Student: The target is a STAS domain-containing protein from Candidatus Marinimicrobia. Its helical site mixes greasy methionines and aromatic rings with charged side chains. How does a 65-residue minibinder cover the one kind while accommodating the other?

The target sequence: MDFFSRFYGDTLIFKPKNVLLDDLGTLRFKRELMMALGKGEIKTIIINLSTVKMQDSTGLGALLFARRYTLGKEGECVLVFPPPKVMNQLKQSKLTGSFRIIDKDEEYQALKKELEESLNIPEPLEEEEELEELEEEEDNGQGKLIYNGITEPAVPNDDDFTFEE

The starting binder: NEEEESEEAEKKLKKMIRYMLRHFEKMTDAQKQKRIQRIMKHVVKHGGSKKAMDEVLELMDKVFQ

Structure prediction before any mutation:
Amino acid sequence: MDFFSRFYGDTLIFKPKNVLLDDLGTLRFKRELMMALGKGEIKTIIINLSTVKMQDSTGLGALLFARRYTLGKEGECVLVFPPPKVMNQLKQSKLTGSFRIIDKDEEYQALKKELEESLNIPEPLEEEEELEELEEEEDNGQGKLIYNGITEPAVPNDDDFTFEE
Amino acid sequence: NEEEESEEAEKKLKKMIRYMLRHFEKMTDAQKQKRIQRIMKHVVKHGGSKKAMDEVLELMDKVFQ
Repeated sequence: MDFFSRFYGDTLIFKPKNVLLDDLGTLRFKRELMMALGKGEIKTIIINLSTVKMQDSTGLGALLFARRYTLGKEGECVLVFPPPKVMNQLKQSKLTGSFRIIDKDEEYQALKKELEESLNIPEPLEEEEELEELEEEEDNGQGKLIYNGITEPAVPNDDDFTFEE
Repeated sequence: NEEEESEEAEKKLKKMIRYMLRHFEKMTDAQKQKRIQRIMKHVVKHGGSKKAMDEVLELMDKVFQ
């Protein structure tokens, strides 16, 4: 298996194992991450890059995909142990400030310990809020003014599938 | 039955993608992200075909330029 995923509540640790982020590897990364993200309500993505290889800027697309997912989720995208070639690509594209970067094992182990401890504390209120947020998303009453407003949320076509119409 | 449900899921996916392509310029980043999250969840529930995932990846490249 070339990709490892582990869920800690709304945090995902994602580890590509010996993956080269060329065109194909970047596409595989995005697909595997999408499958993991679609299984949970993830706000924070931690990517362990310790065995990832990158030869040019193509692989940055994989990292930017993960970051874009977190921008609207009140979470963050964390890069753990980026190898020198990955760091060089991030620097050349001026993207180091776009991620939280952990390059010390002590910091990473402390983060994992915090995540493990959070799993031992139930959060029932957040689950109820997620259900209410789902209903609000379907209603999509974010108060967007212009739909033609967009009084219907940005997704009126989602209801095209109603058989009754 | 399972095949009819799969075909309906694919039709719904295509409608969700078309809607975003028509309207993304009027969406905030948060609106785009909520929409993408719903699409990703739909794709995963549908079985996560490579074709469906690639369509979502193309959508994201277009709407987050």

Tutor: Every structure and binding effect here is a computational judgment from a predicted interface, not a measurement. Initially, binder helices 2 and 3 lay M40, V44, M53 and L57 over a patch formed by the target's M34, M35 and F65, flanked by its R31, E41 and Y69. Each variant is compared with its parent, the best design so far.

Student: How would you describe the impact of the binder replacements Q37H and H46Y on binding?

Tutor: Positive, most likely, so this variant becomes the parent. Q37 hydrogen-bonds to the target's E41 and K73. In a shifted pose, H37 keeps E41 and trades K73 for Y69 and the backbone of G40. A ring that can donate and accept hydrogen bonds plausibly suits this polar edge. Position 46 has no lasting target contact either way, but the pairing leaves the credit unassigned.

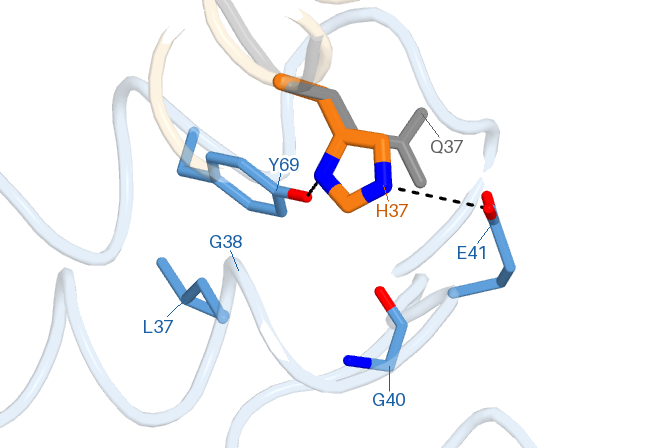
Q37H near the target's G40, E41 and Y69, with the old side chain gray, the new one orange and target residues blue. Dashes in these pictures mark polar contacts in a single prediction; the text goes by what most predictions agree on, which may be fewer bonds.

Student: Could you check whether E8R gives the target a stronger partner than the parent?

Tutor: Yes, a stronger partner is predicted, and E8R is carried forward. Neither side chain at this helix 1 position holds a target contact. The binder repositions, with Q33 hydrogen-bonding to the backbone of the target's G72 and V43 meeting its M35. The target's acidic tail might favor a more positive binder, but no direct contact explains the gain.

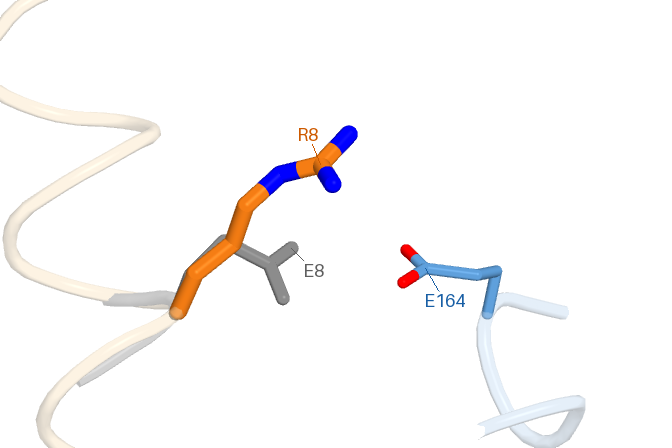
E8R, shown with the target's E164.

Student: Does the variant with H37I and M60V bind less well than the parent?

Tutor: Yes, far less well by prediction, so the parent stays. H37 hydrogen-bonds to the target's G40 and E41, while M60 in helix 3 lies against its M34, F65 and Y69. The variant cannot be placed reliably. Isoleucine's side chain cannot hydrogen-bond and valine lacks methionine's reach, so either could be responsible.

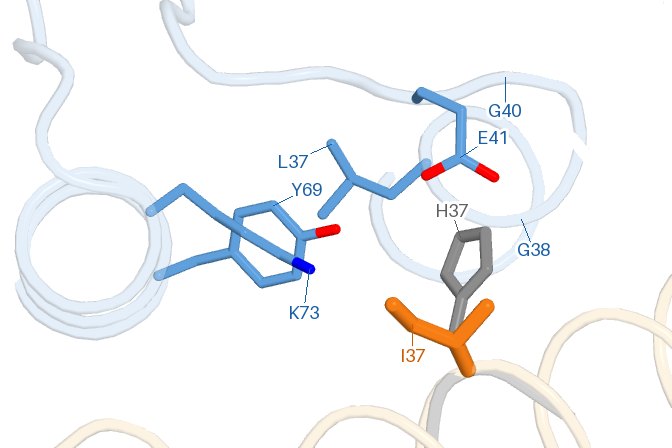
H37I laid onto the parent's pose, near the target's G40, E41 and Y69.

Student: What do R38I and V56A do to binding?

Tutor: They weaken predicted binding sharply and are dropped. R38 in helix 2 only grazes the target's Y147 and E152, and I38 meets its L134 instead. In helix 3, V56 rests on the target's M34, whereas A56 has no stable contact. Uncovering that methionine may be costly, though neither replacement is isolated.

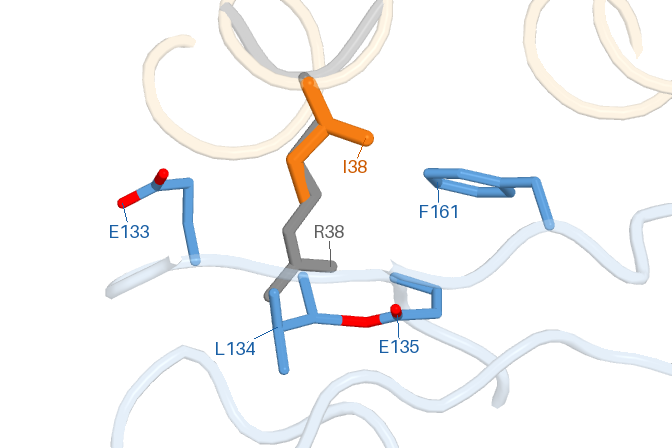
R38I beside the target's E133, L134, E135 and F161.

Student: Will the target be bound less tightly after Q33F?

Tutor: Yes, much less tightly in the prediction, so Q33 stays. Its amide, in helix 2, hydrogen-bonds to the backbone of the target's G72. With phenylalanine, no trustworthy pose emerges. A bulky, nonpolar ring may be a poor neighbor for that backbone.

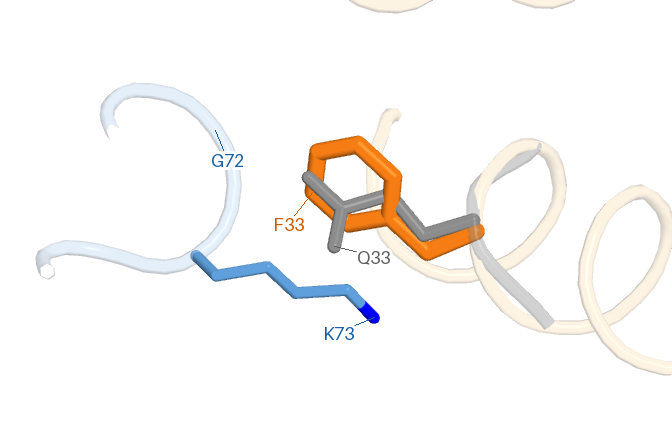
Q33F laid onto the parent's pose, beside the target's G72 and K73.

Student: Would R38V with K50Y disrupt binding?

Tutor: Yes, severe disruption is predicted, and the parent stands. V38 loses arginine's faint target contacts. In helix 3, K50 sits by the target's similarly charged R31, and Y50 stays against R31 while hydrogen-bonding to E32. That looks helpful, but the pose moves and the binder's V43 leaves the target's M35. Tyrosine's bulk or valine's poor helix propensity might be the cause.

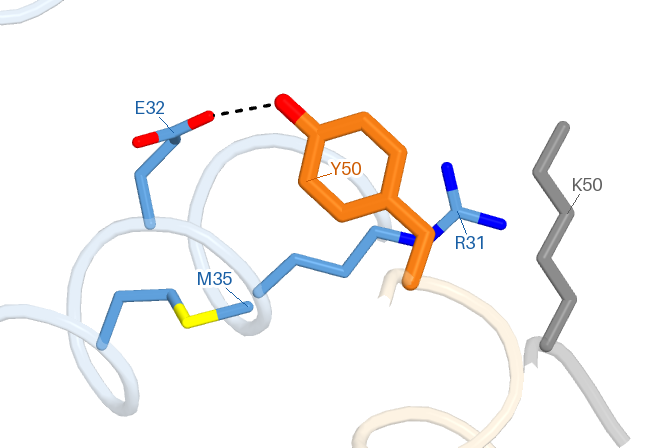
K50Y with the target's R31, E32 and M35.

Student: How would you describe the impact of Q33M?

Tutor: Strongly negative, most likely, so it is set aside. Glutamine's bond to the target's G72 backbone is unavailable to methionine, and the placement again becomes uncertain. Since methionine is flexible and near glutamine in size, polarity seems a better explanation than bulk for both results here.

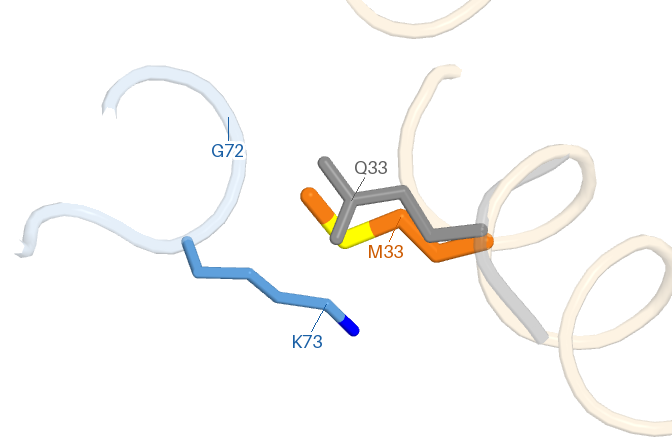
Q33M laid onto the parent's pose, next to the target's G72 and K73.

Student: Do V44A and K50E give the target a stronger partner?

Tutor: Yes, a stronger one is expected, and this is the new parent. A44 in helix 2 keeps valine's contacts with the target's M35, G38 and K39. E50 turns the like-charge encounter with the target's R31 into a salt bridge. That is an appealing explanation, although alanine may contribute. The shifted pose loses Q33's bond to G72 and H37's to G40, so neither bond appears essential.

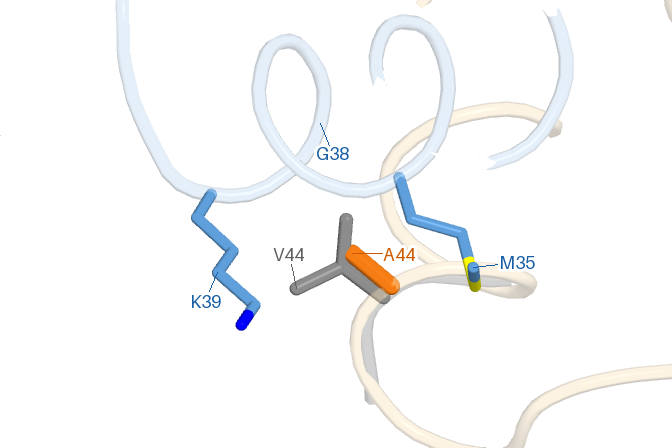
V44A against the target's M35, G38 and K39.

Student: Does the variant with G48A and L57I bind less well?

Tutor: No, about as well by prediction, and the parent is retained. Loop position 48 stays clear of the target with either residue. L57 in helix 3 touches the target's K30, R31, M34 and F65, and I57 keeps all but M34. The binder's V43 picks up M34, which may compensate.

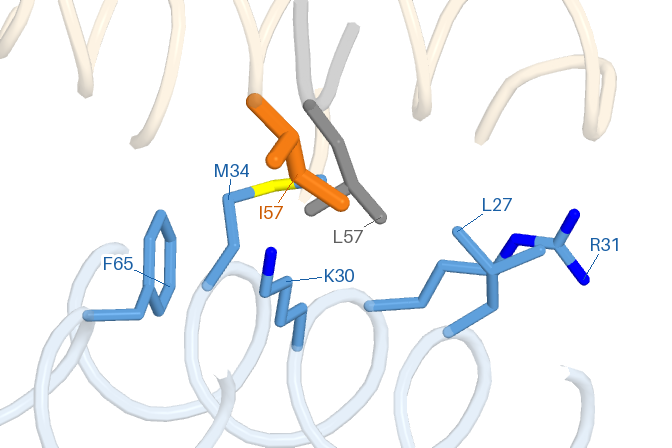
L57I among the target's K30, R31, M34 and F65.

Student: What does F64Y do to binding?

Tutor: Nothing notable; predicted binding holds steady, and F64 stays. This loop residue near the binder's end lies against the target's R68 and Y69, with a backbone hydrogen bond to R68. Tyrosine preserves all that and also reaches G72. The shared ring seems to do the work, with little benefit from the hydroxyl.

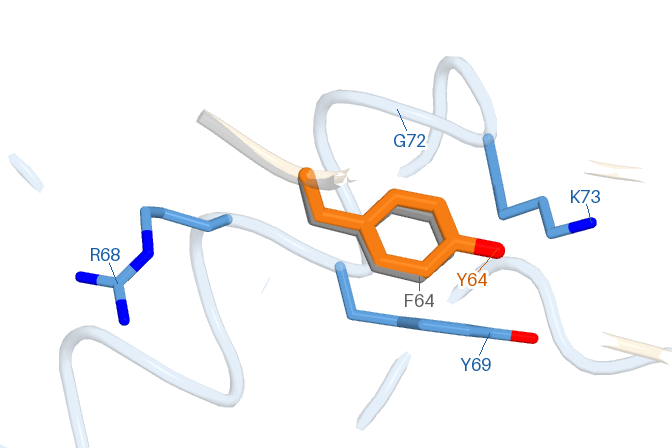
F64Y beside the target's R68, Y69, G72 and K73.

Student: Will the target be bound less tightly after K15Y and F64K?

Tutor: Yes, far less tightly as modelled, so both are discarded. K15 in helix 1 leans on the target's F163, a contact Y15 lacks. K64 still touches the target's R68 but loses Y69 and the backbone bond. Exchanging a ring for a positive charge beside arginine is plausibly harmful, though K15Y may share the blame.

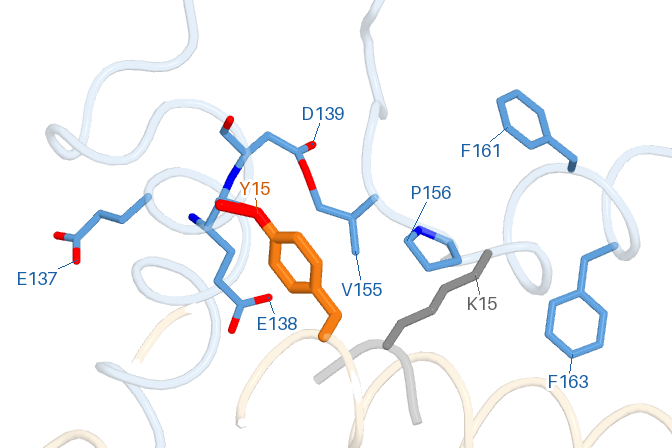
K15Y with nearby target residues, including V155, F161 and F163.

Student: Would E5L and E7A disrupt binding?

Tutor: No, binding looks undisturbed in the prediction, and the parent is unchanged. Neither helix 1 position engages the target before or after. The binder's M60 slips off the target's Y69 at no evident cost. Removing acidic residues from this helix is apparently not enough to bring a gain.

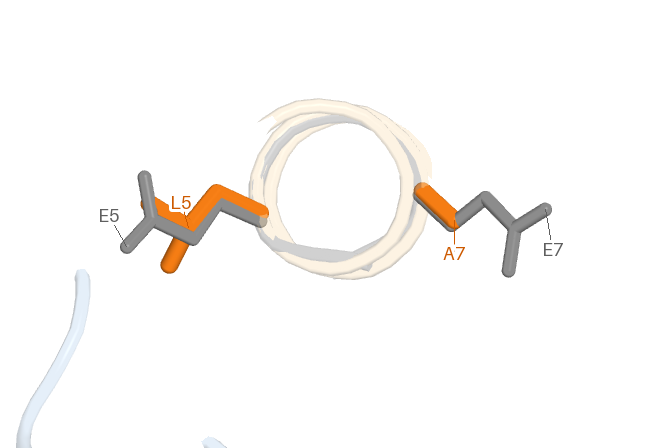
E5L and E7A, with no target residue close enough to draw.

Student: How would you describe the impact of M53Q with L57I?

Tutor: Very negative, most likely, so the parent holds. Q53 in helix 3 still touches the target's M34, as methionine does, but I57 loses M34, and the binder's M60 loses both M34 and Y69. L57I is tolerated alongside G48A, so the trouble may be glutamine's polarity or the combined thinning of hydrophobic cover over M34.

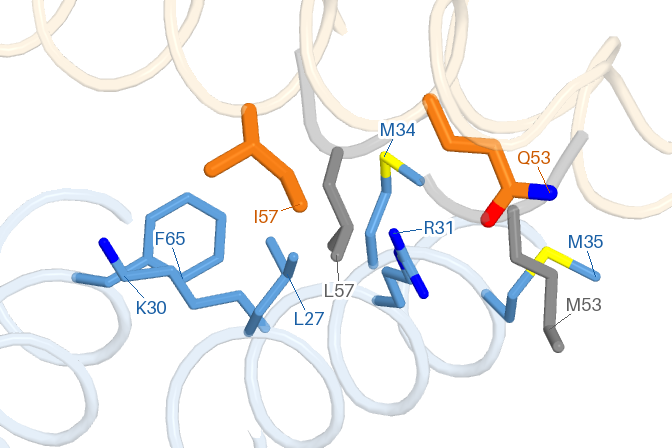
M53Q and L57I facing the target's R31, M34, M35 and F65.

Student: Could E5L with F64Y give the target a stronger partner?

Tutor: No, an equivalent one is predicted, and neither is kept. Position 5 remains away from the target. Y64 retains phenylalanine's contacts with the target's R68 and Y69 and adds G72 and K73, but loses the backbone bond. This again suggests that the ring is what counts.

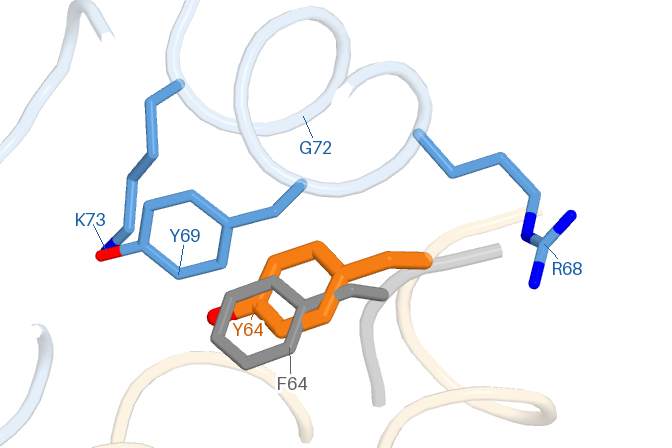
F64Y with the target's R68, Y69, G72 and K73.

Student: Does the variant with H37I and M60Q bind less well?

Tutor: Yes, it is expected to bind much less well, and is not adopted. In the parent, H37 hydrogen-bonds to the target's E41 and M60 covers its M34, F65 and Y69. The variant has no dependable pose. It puts a nonpolar group by a carboxylate and an amide on a greasy patch. Both H37I variants also alter M60, so the effects cannot be separated.

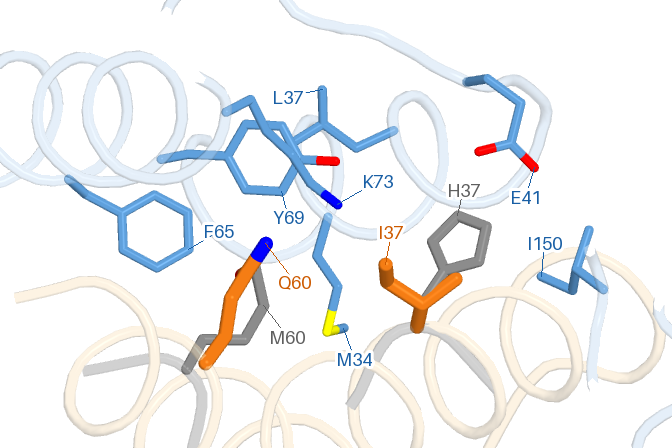
H37I and M60Q laid onto the parent's pose, near the target's M34, E41, F65 and Y69.

Student: What do K12E and R35Q do to binding?

Tutor: Little; computed binding holds steady, and the parent continues. K12 in helix 1 and R35 in helix 2 merely brush the target's F163 and F161, respectively, and their replacements make no persistent contact. Those glancing encounters with the tail probably contribute little.

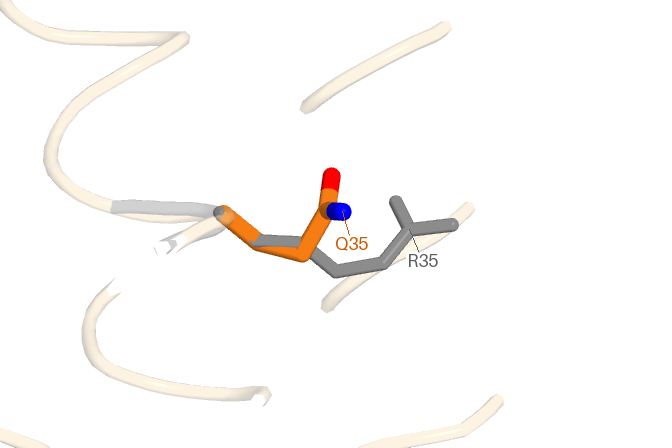
R35Q, with no target residue near enough to show.

Student: Will the target be bound less tightly after H23Q and R38F?

Tutor: No, about equally tightly by prediction, so the parent remains. Position 23 in helix 1 has no regular target contact either way, and F38 gives up arginine's slight touch on the target's F161. Arginine therefore seems dispensable here. The earlier losses with isoleucine and valine may reflect their beta-branching in a helix, or their companion replacements.

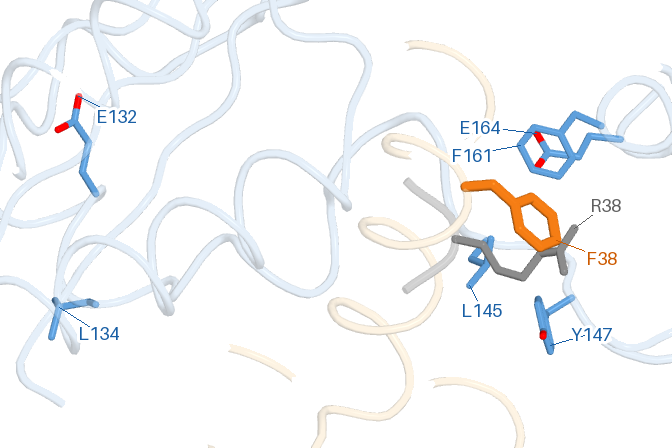
R38F with the target's L134, Y147 and F161.

Student: Would Y19K with M53Q disrupt binding?

Tutor: No, modelled binding looks undisturbed, though with no gain to carry forward. Y19 in helix 1 is off the interface, and K19 just skims the target's D158. Q53 keeps methionine's contact with the target's M34. Glutamine is thus tolerated here with L57 intact, suggesting that the loss with L57I comes from the combination, unless K19 is compensating.

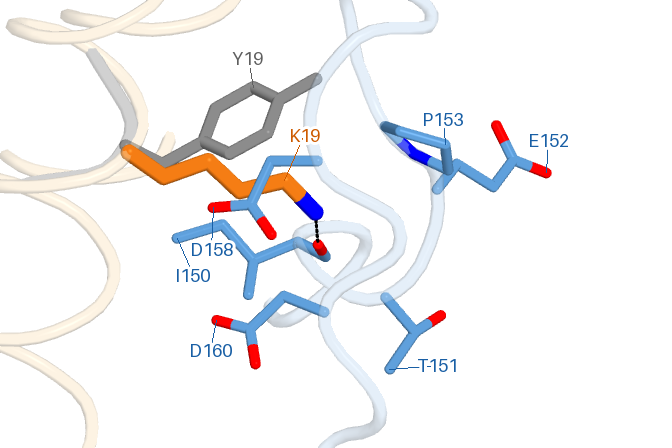
Y19K near the target's E152, D158 and D160.

Student: Which design is best overall?

Tutor: The one carrying E8R, Q37H, V44A, H46Y and K50E. It is predicted to bind far better than the start, with a confidently modelled interface.

Its sequence: NEEEESERAEKKLKKMIRYMLRHFEKMTDAQKQKRIHRIMKHVAKYGGSEKAMDEVLELMDKVFQ

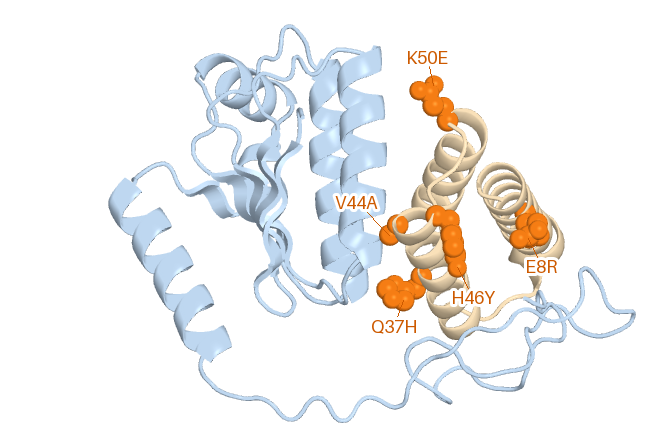
The final complex, with the target pale blue, the binder pale orange and side chains that differ from the start as orange spheres.

Student: So what does this target want from a binder?

Tutor: The predictions favor a hydrophobic center with matched polar edges. Binder M40, V43, A44, M53, V56, L57 and M60 cover the target's M34, M35, L37, F65 and Y69, with alanine sufficient at 44 opposite G38. An aromatic ring at 64, phenylalanine or tyrosine, suits the target's R68 and Y69.

Around that center, they favor acidic E50 and D54 facing the target's R31, D61 facing R68, and K34 facing E152. They also favor hydrogen-bonding side chains at binder positions 33 and 37, with H37 meeting the target's E41. R8 is preferred despite having no steady contact.

The clearest thing to avoid is a nonpolar residue at 33. Paired replacements also argue, less firmly, against isoleucine at 37, beta-branching at 38, lysine at 64, losing K15, and shrinking V56, replacing M60 or changing M53 and L57 together over the target's M34.